Scientist: The target is a DUF4154 domain-containing protein from Rugamonas, possibly just one domain of it: MAYIYNLGKFTEWPPAALGPPGRPITLCMMGDTDYLTLALAAIENRPMQGRELRVRHMSYLGEPLGCQILFVSRSEEKHLAEILPAAHAGAALTVSDIADFADVGGIVGLLPAAAPDGKMEFEINAGVARQAGLRLSSQVLKLARNVVGR

The starting design is a 64-residue minibinder: SDDSDSALSDNQRILLFVLLILITVYRIARYFKKTGASEEEMKKAVAEAVDELEKEFEEAEKNN

Predicted starting complex, target first:
Amino acid sequence: MAYIYNLGKFTEWPPAALGPPGRPITLCMMGDTDYLTLALAAIENRPMQGRELRVRHMSYLGEPLGCQILFVSRSEEKHLAEILPAAHAGAALTVSDIADFADVGGIVGLLPAAAPDGKMEFEINAGVARQAGLRLSSQVLKLARNVVGR
Amino acid sequence: SDDSDSALSDNQRILLFVLLILITVYRIARYFKKTGASEEEMKKAVAEAVDELEKEFEEAEKNN
């Protein structure tokens, strides 16, 4: 219950803080993501905290990036050296199921372990997040199974 | 800590909320892909999990 209470402090969303009316939160996807795109369709058109979640699939990173979060599928592992610098220059939070993603310069690495005992199944590279201009709260870092880069 | 109280920008808060949703949705989608369950079952599970997450955020907000 304590971290749910602390998450409530994060989720104080005044209407002005969400930006102009109609501005969506854009989640971009690269690679083989059909299963995740189908799952996200369940919530894409519903209001969430006063905003719509927009999902975009990208074959390459354009300018401007236009993404708040970029999910990089495992199918793109061979292209990380090109993807990560471009995404982070655009201040996107990179997320992937690629093994050791946080260790190789990504921000949020999803872990394959099923650990339903209250532990979250992701790792975070806090150093890369800071370099991309993203400040992750200490409460999110505490939810991570491991934090690289302090 | 001091970073968790009032220093975060609203963009960081929105980003964190969407990240938690993405992680939750990813876990559900991977589970249903592995088990071969129907698209309808997966979408129902996603919608219910997101509803629960939103309720927890709303309850935590009211306790402030």

Where does it sit?

Colleague: Its first helix lies across target strands bearing Ile25, Leu27, Ile69, Phe71, Leu93 and Val95. Its second meets the target helix running through Tyr35 and Ala42, and the target's Arg46, Arg51 and Arg135 border the site. Every structure here is predicted, and every verdict on binding is computed from those structures, with nothing measured.

Scientist: Edits are always to the binder, and the residues they touch are the target's. The first candidate has S4D, A29E and R30A. Ser4 grazes Ser138, Ala29 rests on Tyr35, and Arg30 has no steady partner. What happens?

Colleague: It underperforms the start in silico. The pose shifts, Glu29 meets Leu38 instead, and the binder's Gln12 loses Arg135. Glutamate may fit poorly beside Tyr35, though no edit is isolated.

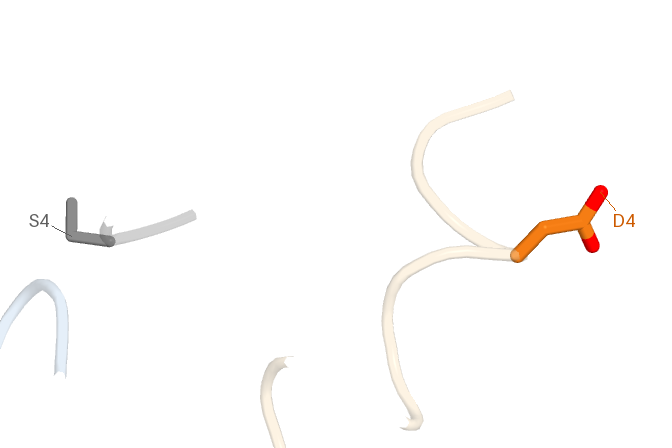
S4D, with the old binder laid onto the new pose, the old side chain gray and the new orange; target residues, blue in close-ups, are too distant to appear. These views use one predicted model apiece and draw its polar contacts as dashes; some don't hold up in repeat predictions, and the text doesn't count them.

Scientist: What about V18L, L19Y and Y26W? Val18 touches Ile25 and Ile69, Leu19 touches Leu93 and Val108, and Tyr26 sits against Tyr35, Phe71 and Leu110, hydrogen-bonding to Asp97.

Colleague: The set is predicted to weaken binding. Leu18 and Tyr19 keep the same partners, but Trp26 loses Tyr35 and the hydrogen bond. The missing hydroxyl or the combined bulk could be responsible.

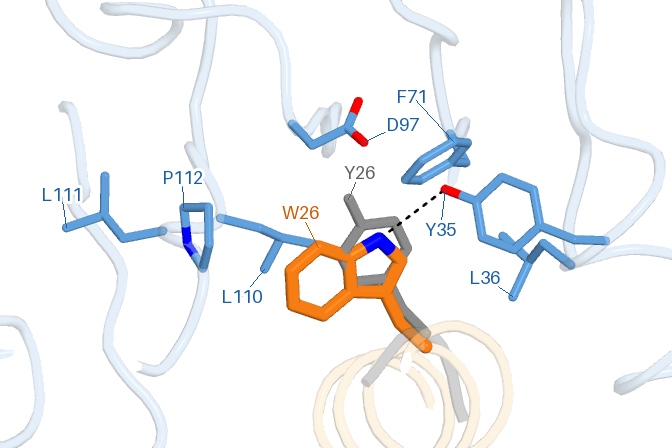
Y26W with the target's Tyr35, Phe71, Asp97 and Leu110.

Scientist: And I14M with E61G? Ile14 lies against Ile25 and Arg51, while Glu61 brushes Thr11.

Colleague: They perform about level in silico, so the start stays. Met14 also reaches Met48 and Gln49, but contacts with Arg135 disappear as the pose moves, perhaps cancelling any gain.

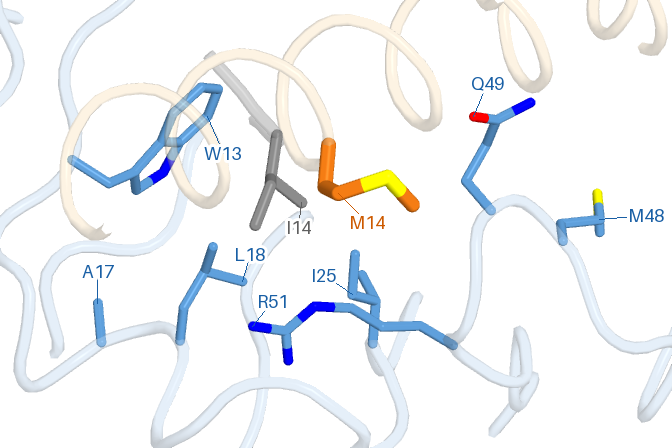
I14M with the target's Ile25, Met48, Gln49 and Arg51.

Scientist: Take S4E, V18A and K33E. Ser4 grazes Ser138, Val18 touches Ile25 and Ile69, and Lys33 leans on Tyr35.

Colleague: Predicted binding is essentially unchanged, and nothing carries forward. Ala18 and Glu33 only skim the old partners, while the binder's Leu8 finds new ones in a shifted pose, which may compensate.

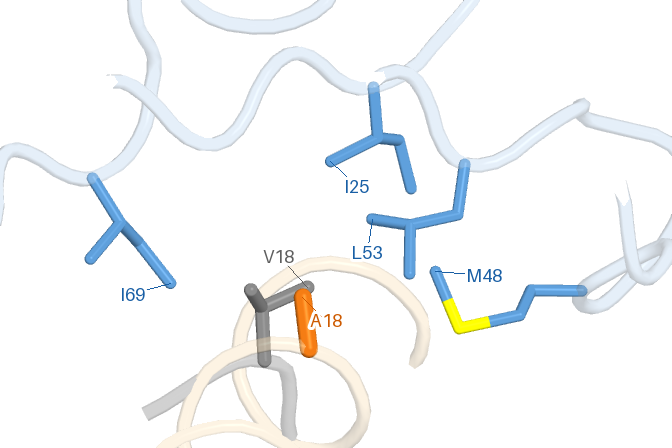
V18A with the target's Ile25, Met48, Leu53 and Ile69.

Scientist: How do L15K, L22D and E56D fare? Leu15 contacts Gln68, Ile69 and Leu93, Leu22 contacts Leu27, Leu36 and Val95, and Glu56 meets Ile4.

Colleague: This candidate underperforms in silico. Lys15 keeps only Gln68, Asp22 keeps only Leu27, and Asp56 hardly reaches Ile4. Putting charges against a nonpolar surface probably costs both packing and hydration.

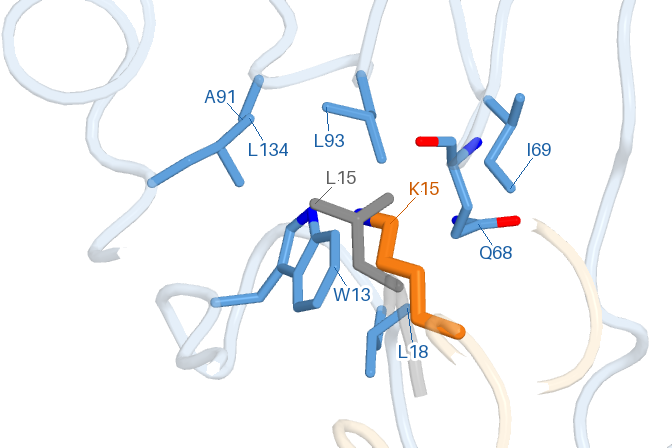
L15K with the target's Gln68, Ile69 and Leu93.

Scientist: What does K33L do alone, where lysine leans on Tyr35?

Colleague: It is predicted to strengthen binding and becomes the running best. Leu33 keeps Tyr35, and an uncharged side chain plausibly suits that ring better. The pose also shifts and sheds contacts, so the explanation is incomplete.

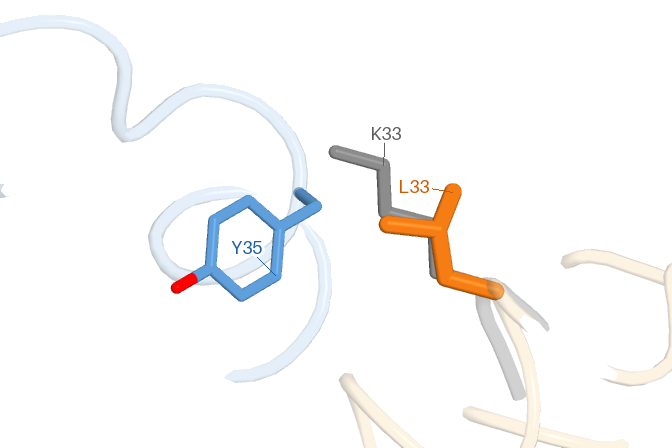
K33L with the target's Tyr35.

Scientist: On that background come F17T, R27M and V46Y. Phe17 touches Met48 and Gln49, Arg27 touches Met120 and hydrogen-bonds to the Ala115 backbone, and Val46 meets Ala42.

Colleague: They underperform severely in silico, leaving no reliable pose to read. Removing a ring, removing a hydrogen-bond donor or crowding the target helix could each contribute.

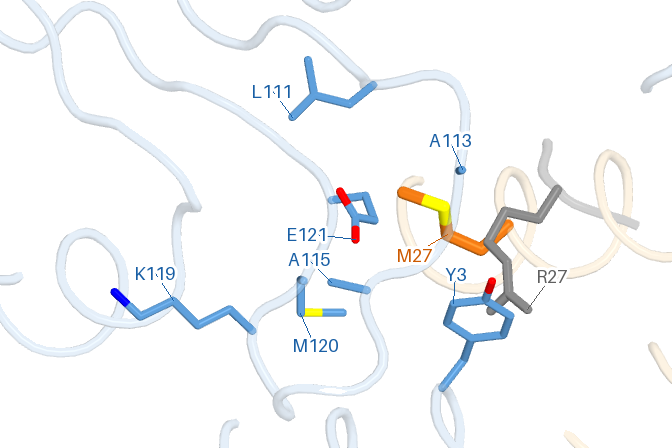
R27M with the target's Ala115, Lys119 and Met120.

Scientist: And L15F, L19Q and L20F? Leu15 now contacts Trp13, Leu18, Ile25 and Gln68, Leu19 contacts Leu93, and Leu20 contacts Leu7.

Colleague: The prediction is weaker binding. Phe15 moves toward Thr11 and Leu136, Phe20 switches to Ile4, and Gln19 stays on Leu93. The rings may fit awkwardly, and a polar amide is a doubtful match for leucine.

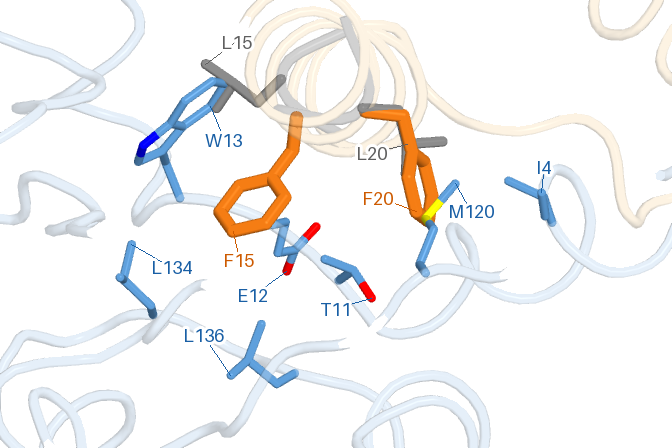
L15F and L20F with the target's Ile4, Thr11, Trp13 and Leu136.

Scientist: Consider N11E, L16V and R27Q. Asn11 touches Leu18 and hydrogen-bonds to Arg51, Leu16 touches Val140, and Arg27 holds Met120 and the Ala115 backbone.

Colleague: Together they outperform the running best in silico and replace it. Glu11 forms a salt bridge with Arg51, Val16 adds Trp13, and Gln27 hydrogen-bonds to the backbones of Gly118 and Met120. Better polar pairing seems likely to help, but the credit can't be divided.

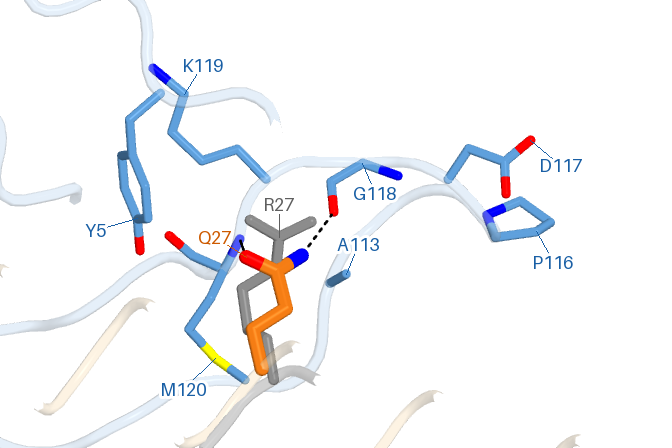
R27Q with the target's Gly118, Lys119 and Met120.

Scientist: What of V46A and E61Y? Val46 sits on Ala42, and Glu61 skims Ala16 and Gln49.

Colleague: The pair is predicted to weaken binding. Ala46 touches Ala39 instead, and Tyr61 has no lasting partner. Alanine may leave the space between the helices underfilled.

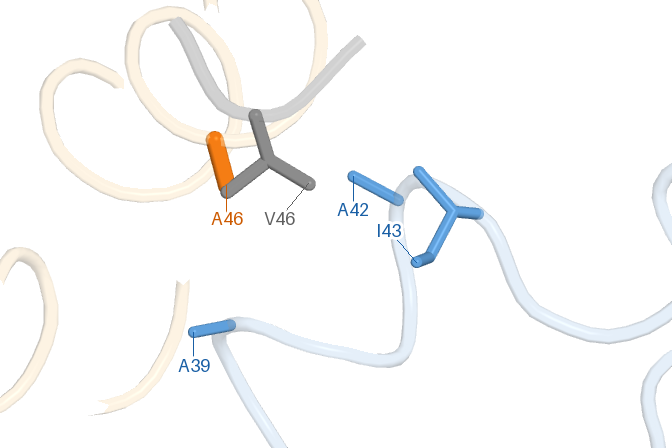
V46A with the target's Ala39, Ala42 and Ile43.

Scientist: L22W comes by itself. Leu22 nestles among Leu27, Leu36, Phe71 and Val95.

Colleague: In silico it underperforms by a wide margin. Trp22 keeps those partners and adds Leu110, so extra contact doesn't guarantee a better fit. The pocket is probably too tight for its rings.

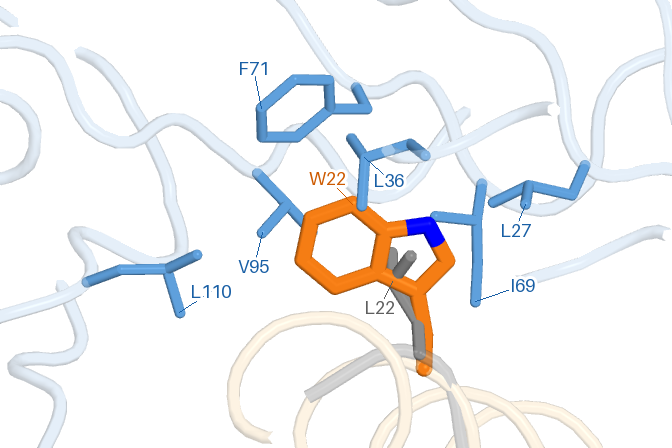
L22W with the target's Leu27, Leu36, Phe71, Val95 and Leu110.

Scientist: And L22K with E39Y? Leu22 occupies that same pocket, and Glu39 touches Leu38.

Colleague: Predicted binding weakens drastically, and no dependable pose emerges. Burying lysine's charge is the likelier cause, although Tyr39 can't be excluded.

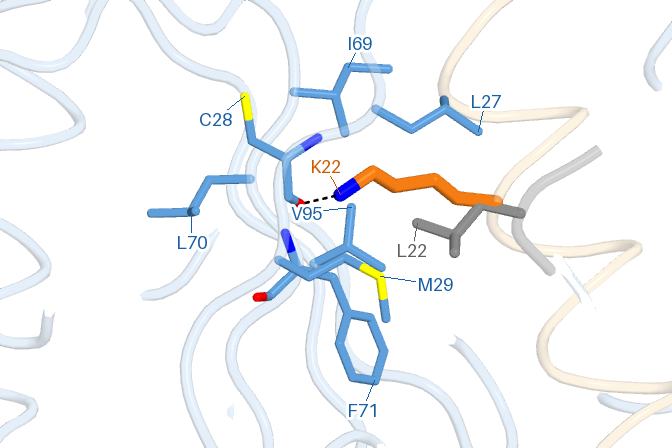
L22K with the target's Leu27, Ile69, Phe71 and Val95.

Scientist: How about D3E, Q12E and A47L? Asp3 and Gln12 just brush Arg135, and Ala47 brushes Arg46.

Colleague: These are predicted to strengthen binding, giving a new running best. Glu12 settles against Arg135, Leu47 reaches Ala42, and Glu3 has no steady contact. The binder's Leu53 and Glu56 also pick up Tyr5. Complementary charge and added nonpolar packing may both help.

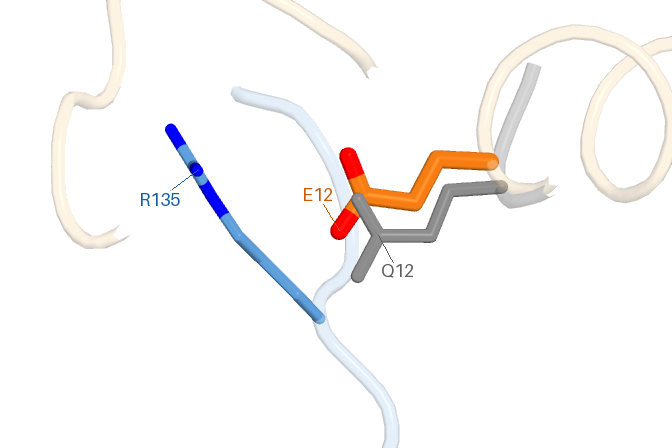
Q12E with the target's Arg135.

Scientist: Then come D10T and V25Y. Asp10 touches Ala17 and forms a salt bridge with Arg51, while Val25 lies on Ala39 and Leu40.

Colleague: That candidate heavily underperforms in silico. Tyr25 trades Ala39 for Ile43, the pose shifts, and the binder's positions 10 and 11 both lose their bridges to Arg51. The larger ring may push the binder out of place, though the lost charge could matter too.

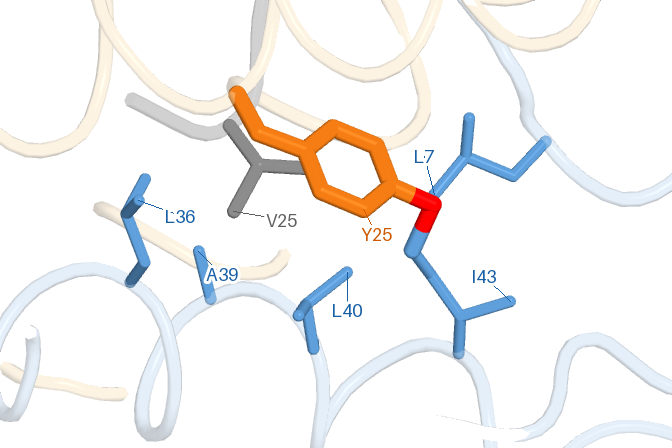
V25Y with the target's Ala39, Leu40 and Ile43.

Scientist: What do I14A and L53E bring? Ile14 touches Ile25, Gln49 and Arg51, and Leu53 touches Tyr5.

Colleague: They outperform the running best in silico and are kept. Ala14 retains Ile25 and Arg51, while Glu53 has no steady partner. The binder's Val16 gains Leu136 and its Val18 gains Met48, although its Asp10 loses Arg51. A smaller residue may let the helix seat better, but neither edit is tested alone.

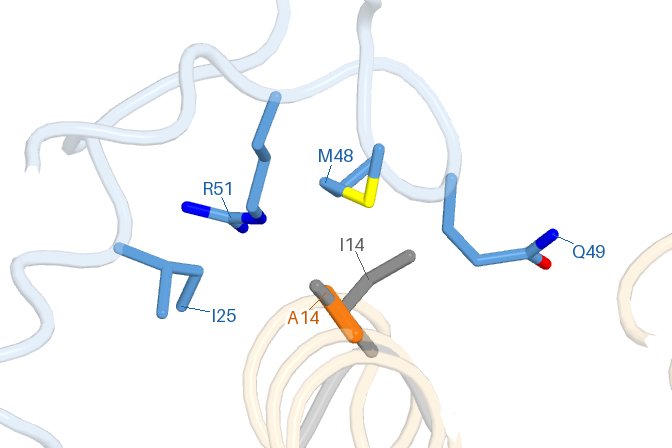
I14A with the target's Ile25, Met48, Gln49 and Arg51.

Scientist: And A7D, I21L and K43L? Ala7 hydrogen-bonds through its backbone to Arg135, Ile21 touches Met48, and Lys43 touches Ala42.

Colleague: Binding is predicted to weaken. Asp7 keeps the bond and Leu21 adds Ile43, but Leu43 only grazes the target helix. The binder's Val16, Val18 and Leu19 each lose packing, which suggests poorer seating.

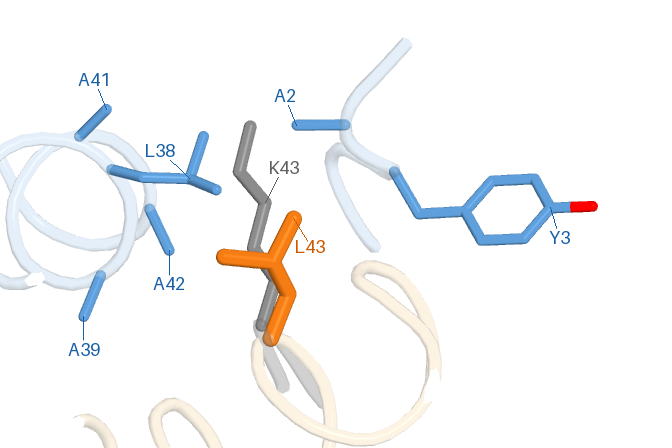
K43L with the target's Leu38, Ala39 and Ala42.

Scientist: Take R13L, V18I and L47W. Arg13 skims Gln49, Val18 contacts Ile25, Met48, Leu53 and Ile69, and Leu47 meets Ala42.

Colleague: The trio underperforms in silico. Leu13 has no stable contact, Ile18 keeps valine's partners, and Trp47 moves to Ile43 and Arg46. The binder's Leu19 and Leu22 lose Ile69, so added bulk may lift the helix.

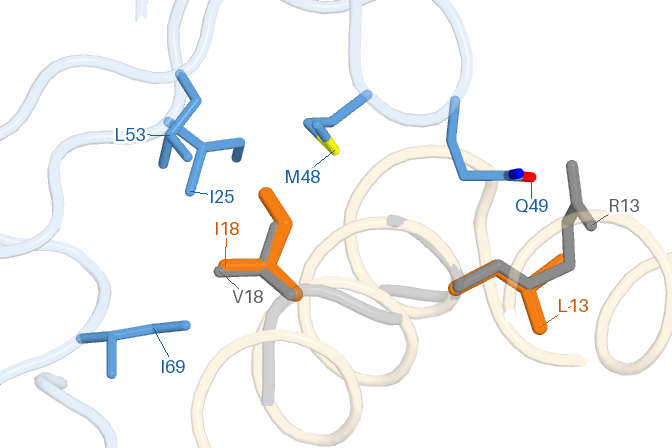
V18I and R13L with the target's Ile25, Met48, Gln49, Leu53 and Ile69.

Scientist: What about A7K, L22R and D51N? Ala7's backbone bonds to Arg135, Leu22 fills the pocket by Leu27 and Phe71, and Asp51 forms a salt bridge with Arg46.

Colleague: They are predicted to weaken binding sharply, with no trustworthy pose. Arginine in a nonpolar pocket is the main suspect, but the edits also place a positive charge near Arg135 and remove Arg46's acidic partner at position 51.

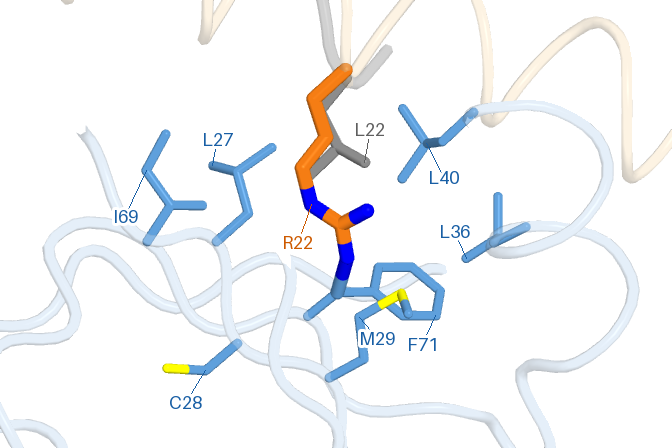
L22R with the target's Leu27, Leu36, Ile69 and Phe71.

Scientist: Which design is best overall?

Colleague: The one carrying D3E, N11E, Q12E, I14A, L16V, R27Q, K33L, A47L and L53E. It far outperforms the start in silico, and its predicted interface is confident: SDESDSALSDEERALVFVLLILITVYQIARYFLKTGASEEEMKKAVLEAVDEEEKEFEEAEKNN

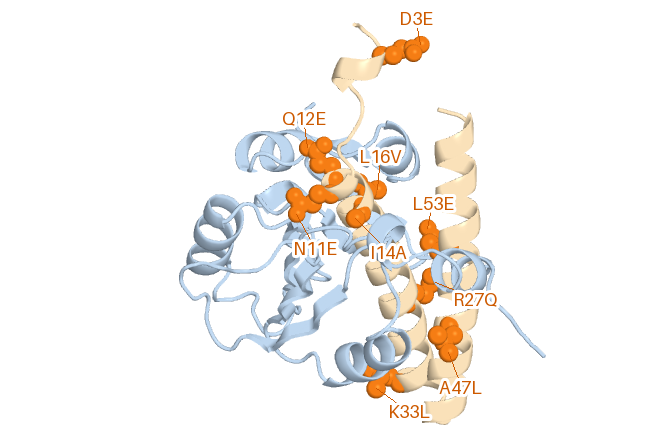
The final complex, with the target pale blue, the binder pale orange, and side chains that differ from the start as orange spheres.

Scientist: So what does this target want from a binder?

Colleague: The predictions favor a helix of modest nonpolar side chains along the strands: the binder's Leu15, Val18, Leu19 and especially Leu22, flanked by Ala14 and Val16. Binder Val25, Leu33, Val46 and Leu47 cover the target helix, and binder Phe17 rests on Met48.

Around that core they favor matched polar groups. Binder Tyr26 hydrogen-bonds to Asp97, and binder Gln27 to the backbone at Gly118 and Met120. Acids face the target's arginines: Glu11 pairs with Arg23 and Arg51, Glu12 with Arg135, and Asp51 and Glu54 with Arg46.

The predictions disfavor tryptophan at binder position 22. With less certainty, since those edits come in groups, they also disfavor charges at 15 and 22, and larger rings at 25, 26, 46 and 47.